Q: Which surface of the target, an acylphosphatase from Pseudomonadota, does this 68-residue minibinder cover?

Target: MVTRCFKITLGKVQGVFFRDSTKRKAADFDVLGSAINLANGSVEVIAQGSESGVNELLKWLQVGPEMAVVERVDEVAISDDLEFNDFTIG

Starting binder: MNFEEYLKYFKKEFREFIEDHIKEYKESKDKIRAIRIFRHDLRVNLEDFKTQVEYLKKEAEKEELENQ

In silico complex, binder last:
Amino acid sequence: MVTRCFKITLGKVQGVFFRDSTKRKAADFDVLGSAINLANGSVEVIAQGSESGVNELLKWLQVGPEMAVVERVDEVAISDDLEFNDFTIG
Amino acid sequence: MNFEEYLKYFKKEFREFIEDHIKEYKESKDKIRAIRIFRHDLRVNLEDFKTQVEYLKKEAEKEELENQ
């Protein structure tokens, strides 16, 4: 069980259902957490699950849904006492 | 991508979104919570839809001016 945090920098086009698509993919890999739009236009993804499930989600995040242009995925520090019981979007 | 292509994409994504929440509702032990999550996620998805539609409208206006 690992918890990792990613910051996704999208291209010019937003509104491509990135957060909803991430939630759907997270369910496929049994990953809990969140996908949240940040004020600066990036998306924060917190992923909690098996190492393999989180790695699969990370691999997908490099591409995103069909209409997304993913420019960069950075891993950032996260508090180690977070616990999730679902995957939320916001 | 043009507006027609985006609407086809939205249609596909929204159908999957609805089907996922139908399943979650049927399986949920807390039906009221399932409805609240759907309402929240619907708002998030509609925000995305409105954002892209506005972007595409602005791009079309920009192209029209450049071609004058």

A: Its two helices cover the target's loop from Gln14 to Phe17 and the following helix, which carries Arg19, Asp20, Lys23 and Arg24. They also reach target Met67, Asp86 and Ile89. All structures and changes in binding here come from prediction, not measurement.

Q: What does N45I do in the binder's second helix?

A: It is predicted to be harmless. Isoleucine still lies against target Phe17 and Asp20 but cannot make asparagine's hydrogen bond to the latter, so that bond seems dispensable. The starting design remains the parent, the best so far, on which substitutions are made.

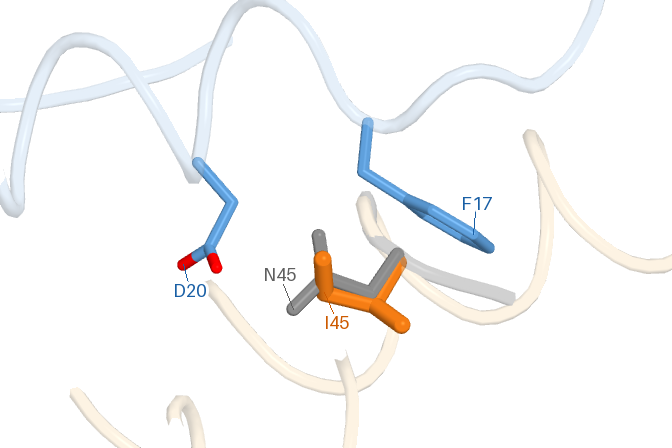
N45I beside target Phe17 and Asp20, with the old side chain gray, the new one orange and target residues blue. In every panel, a dashed line is a polar contact in that particular model; the discussion ignores those that don't recur across predictions.

Q: How about E13L, D20P and D41L together?

A: They bring a large predicted loss. Binder Glu13 and Asp20 give up salt bridges to target Arg24, and binder Asp41 its bridge to target Lys23. The leucines keep some packing but cannot pair charges, and proline may also distort the first helix.

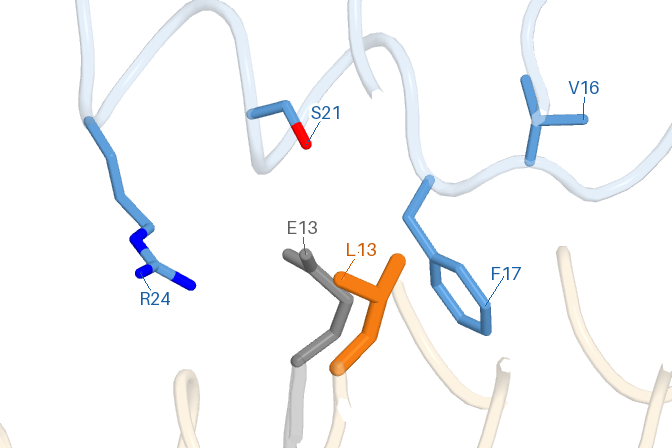
E13L with target Val16, Phe17, Ser21 and Arg24.

Q: And F17R, H40M and E47W?

A: That design is predicted to bind far worse. Binder Arg17 bonds with target Asp20 and Ser21 but may repel target Arg24, which loses its bridge to binder Glu13. Methionine drops binder His40's hydrogen bond to the target's Ile89 backbone, while position 47 only grazes target Arg19 either way.

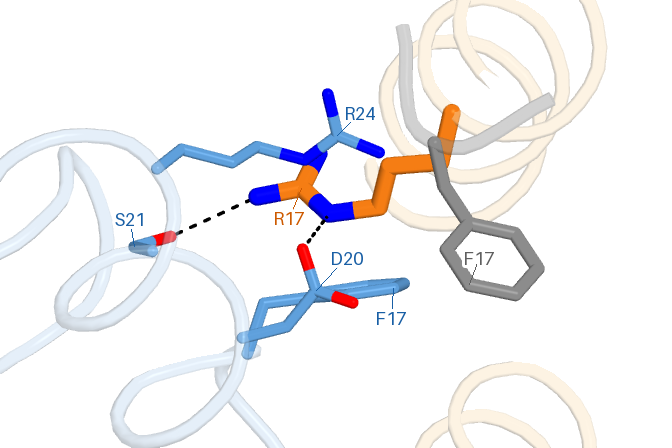
F17R among target Phe17, Asp20, Ser21 and Arg24.

Q: What happens with Y9K and D48I?

A: The pair underperforms badly in silico. In the parent, Tyr9 and Asp48 hydrogen-bond to the target backbone at Val16 and Phe17, respectively, and Asp48 pairs with target Arg19. Losing these may matter, but the variant cannot be placed reliably, so its contacts are unknown.

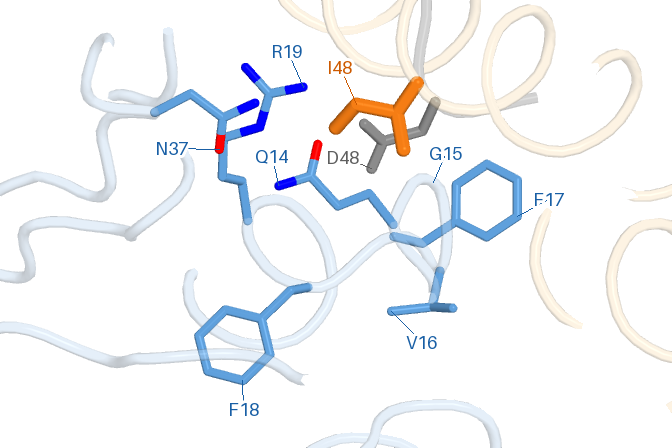
D48I laid onto the parent's pose, near target Gly15, Phe17 and Arg19.

Q: What of Y9I, R33A and T51I?

A: This is a much poorer predicted binder. Binder Ile9 touches target Glu66 and Met67, and binder Ile51 adds contact with target Gly15. However, the hydrogen bonds from binder Tyr6 and Tyr9 to the target loop disappear, as does binder Arg33's bridge to target Asp86. The new packing apparently cannot compensate.

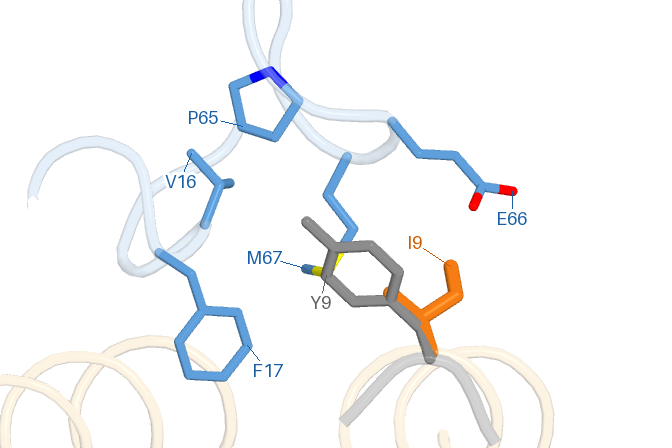
Y9I with target Val16, Phe17, Glu66 and Met67.

Q: How do F17Y and D41S fare?

A: Together they are predicted to be very harmful. Binder Phe17 only skims the target in the parent, whereas serine removes the charge that pairs with target Lys23. That makes D41S the likelier culprit, though no dependable model of the complex emerges.

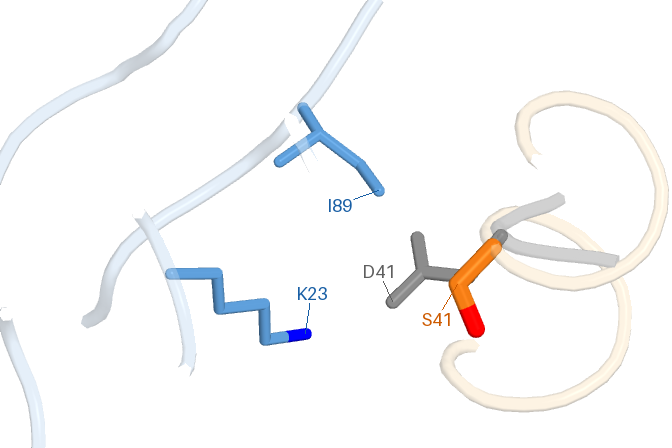
D41S near target Lys23 and Ile89.

Q: What about combining E16L, E24A and N45I?

A: That yields a predicted gain and becomes the parent. Binder Leu16 trades a salt bridge with target Arg24 for packing, plausibly against arginine's hydrocarbon stem. Binder Ile45 rests on target Phe17 and Asp20, while binder position 24 has no lasting contact before or after. N45I alone is neutral, so the gain presumably needs at least one of the others.

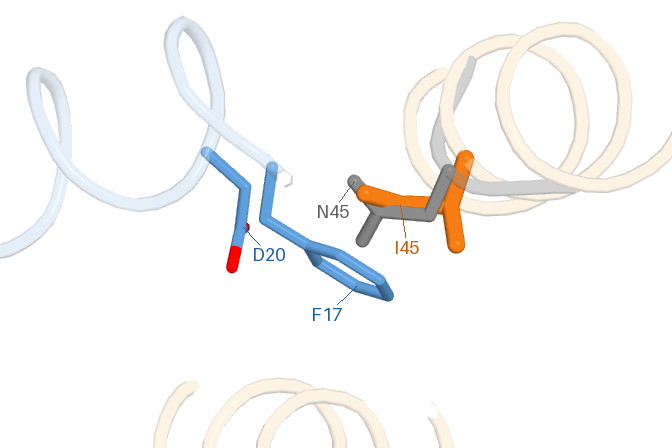
N45I in the combined design, beside target Phe17 and Asp20.

Q: What does D41V do to this parent?

A: It causes a large predicted loss. Binder Asp41 pairs with target Lys23 and touches target Ile89; with valine, the binder has no convincing placement. This lone substitution shows that the position matters in the model, probably through its charge.

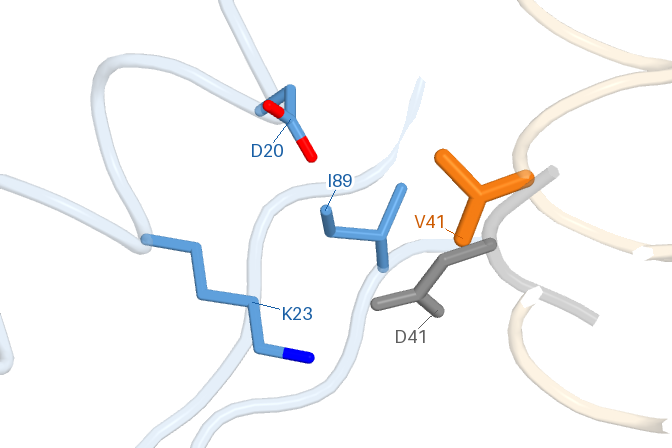
D41V with target Asp20, Lys23 and Ile89.

Q: And D20S with Y55F?

A: The design is predicted to bind better, and both substitutions carry forward. Binder Ser20 still touches target Arg24, without the salt bridge, but no longer puts a negative charge near target Asp20. Relieved repulsion could explain the gain, although Y55F may contribute despite neither ring holding a steady target contact here.

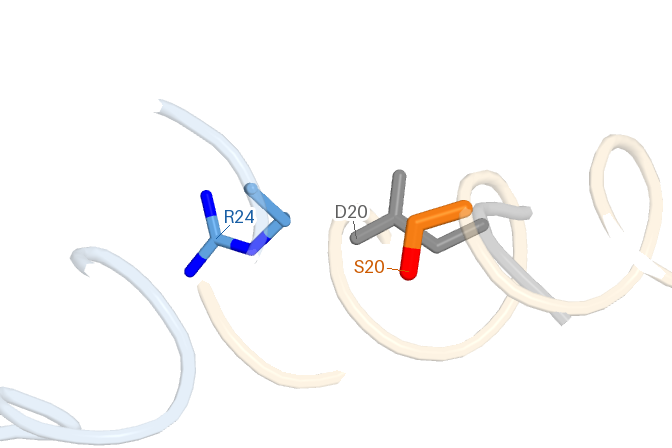
D20S beside target Arg24.

Q: How do Y9R and E13S, both in the first helix, compare?

A: They underperform the parent in silico. Binder Arg9 stays against target Met67 but loses tyrosine's packing and hydrogen bond at target Val16. Binder Ser13 still touches target Phe17 but cannot form the salt bridge to target Arg24. Either loss could be responsible.

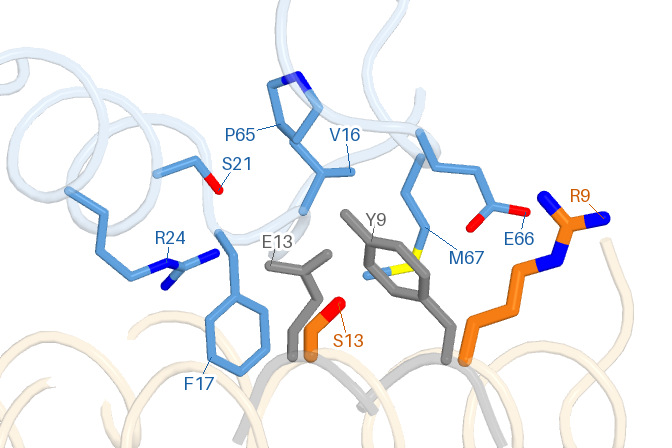
Y9R and E13S with target Val16, Phe17, Arg24 and Met67.

Q: What about Y9M and E13W instead?

A: The predicted loss is large. Binder Met9 packs against target Phe17 and Met67, while binder Trp13 covers target Phe17, Asp20 and Arg24 and hydrogen-bonds to Ser21. Yet the same backbone bond and salt bridge are gone, suggesting that bulk replaces them poorly.

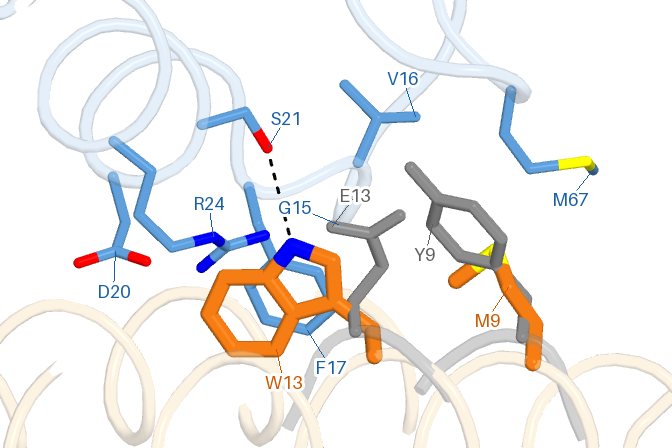
Y9M and E13W among target Val16, Phe17, Ser21, Arg24 and Met67.

Q: What does Q52G do in the second helix?

A: It is predicted to be helpful and joins the parent. Glutamine leans on target Gln14, whereas glycine merely brushes that residue and Gly15. Binder Tyr6 and Tyr9 now pack against target Phe17, and Tyr9 reaches target Glu66. Glycine usually destabilizes helices, but here the extra room may let the loop settle against the tyrosines.

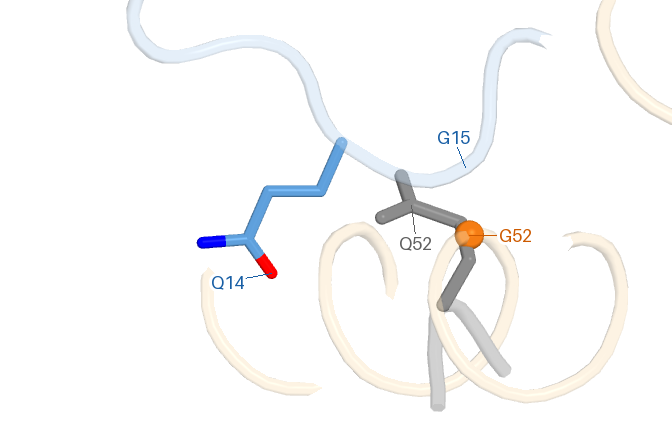
Q52G next to target Gln14 and Gly15.

Q: And Y6G in the first helix?

A: That makes a poorer predicted binder. Binder Tyr6 hydrogen-bonds to the target's Gly15 backbone and lies against its Phe17. Glycine does neither, so the ring, its hydroxyl or both appear useful.

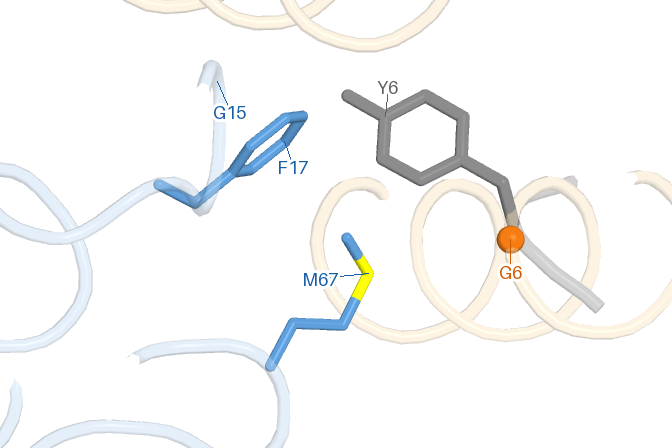
Y6G with target Gly15, Phe17 and Met67.

Q: How does Y6M with Y9H turn out?

A: It is predicted to bind worse. Binder His9 preserves the backbone bond to target Val16 but loses contact with target Phe17 and Glu66. Binder Met6 hardly reaches the loop, so keeping the bond at position 9 seems insufficient by itself.

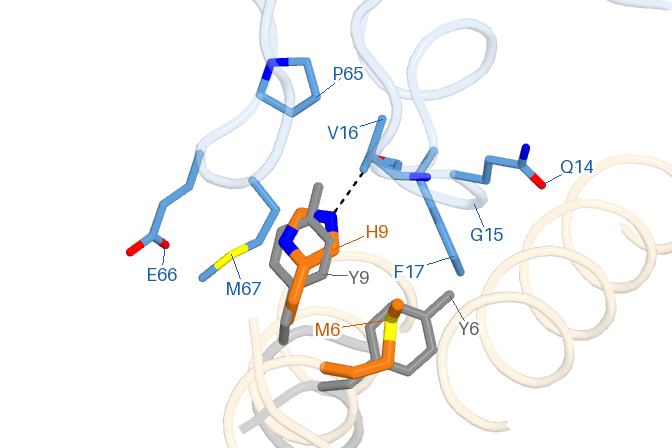
Y6M and Y9H near target Gly15, Val16, Phe17, Glu66 and Met67.

Q: What follows from F17R, D41N and F55M?

A: A large predicted loss. Binder Arg17 again pairs with target Asp20 close to target Arg24, and binder Glu13 again loses its bridge. Binder Asn41 lacks the bridge to target Lys23. Binder Phe55 by now touches target Lys12, Val13 and Gln14, and methionine loses the Val13 contact. The blame cannot be apportioned.

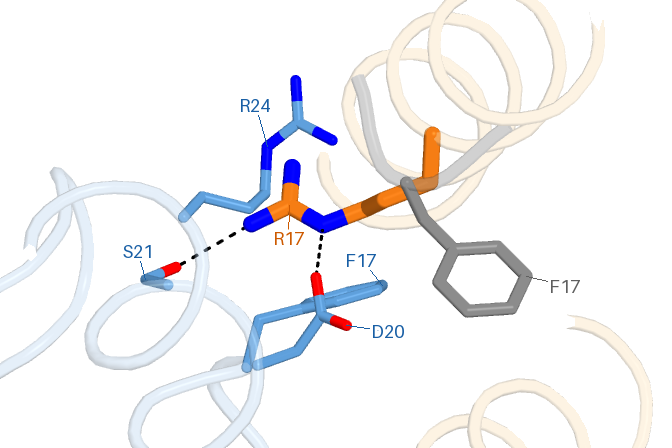
F17R with target Phe17, Asp20, Ser21 and Arg24.

Q: And L16M with F49L?

A: Predicted binding is essentially unchanged, so the parent stays. Binder Met16 keeps the contact with target Arg24, and binder Leu49 that with target Phe17. Both sites seem to accept another hydrophobic shape.

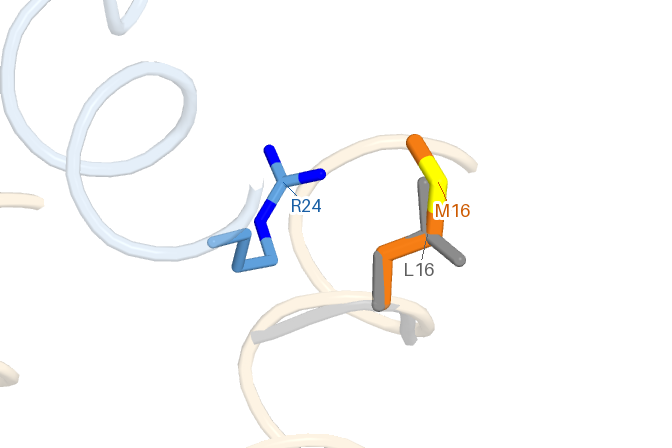
L16M beside target Arg24.

Q: What does D48S do?

A: It is predicted to be harmless, though it is not kept. Serine still touches target Phe17 and replaces the salt bridge to target Arg19 with a hydrogen bond, which apparently suffices.

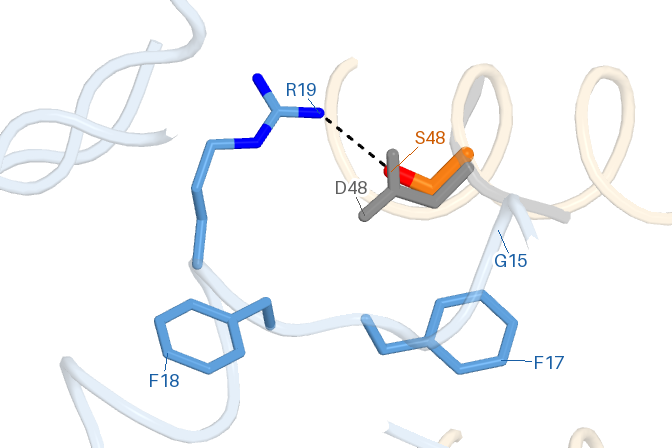
D48S with target Gly15, Phe17, Phe18 and Arg19.

Q: How about I45F?

A: It performs about like the parent in silico, and isoleucine stays. The larger ring keeps contact with target Phe17 and adds target Asp20, without evident benefit.

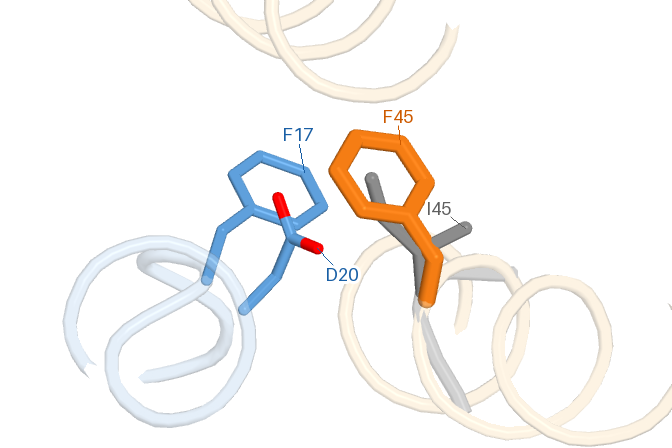
I45F beside target Phe17 and Asp20.

Q: Which design is best overall?

A: The one carrying E16L, D20S, E24A, N45I, Q52G and Y55F, which is predicted to bind far better than the start, with a confidently modelled interface.

Its sequence: MNFEEYLKYFKKEFRLFIESHIKAYKESKDKIRAIRIFRHDLRVILEDFKTGVEFLKKEAEKEELENQ

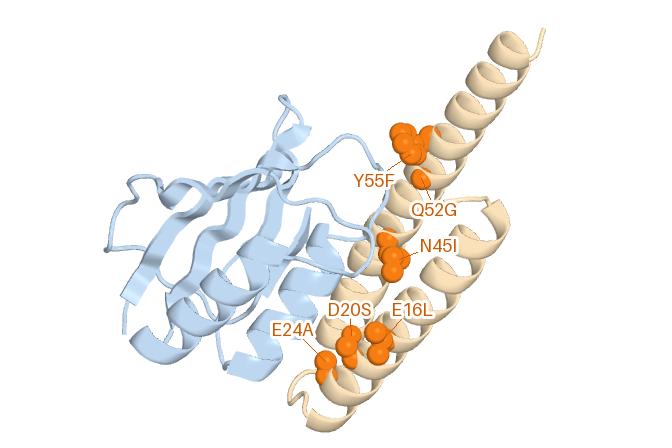
The final complex, with the target pale blue, the binder pale orange and side chains that differ from the start as orange spheres.

Q: What does this target want from a binder?

A: The predictions favor tyrosines at binder positions 6 and 9, bonding to the target loop's backbone and surrounding its Phe17 together with hydrophobic residues at binder positions 10, 45 and 49. They also favor binder Asp41 opposite target Lys23 and binder Glu13 opposite target Arg24. Single substitutions support Tyr6 and Asp41, while the case for Tyr9 and Glu13 rests on combinations.

Elsewhere on the binder, they favor glycine over glutamine at 52 and accept aspartate or serine at 48. A hydrophobic residue at 16 and serine at 20 accompany predicted gains, though neither is isolated. Designs that remove the tyrosines or the acids at 13 and 41, or put arginine at binder position 17, are predicted to bind worse, even when they add contacts.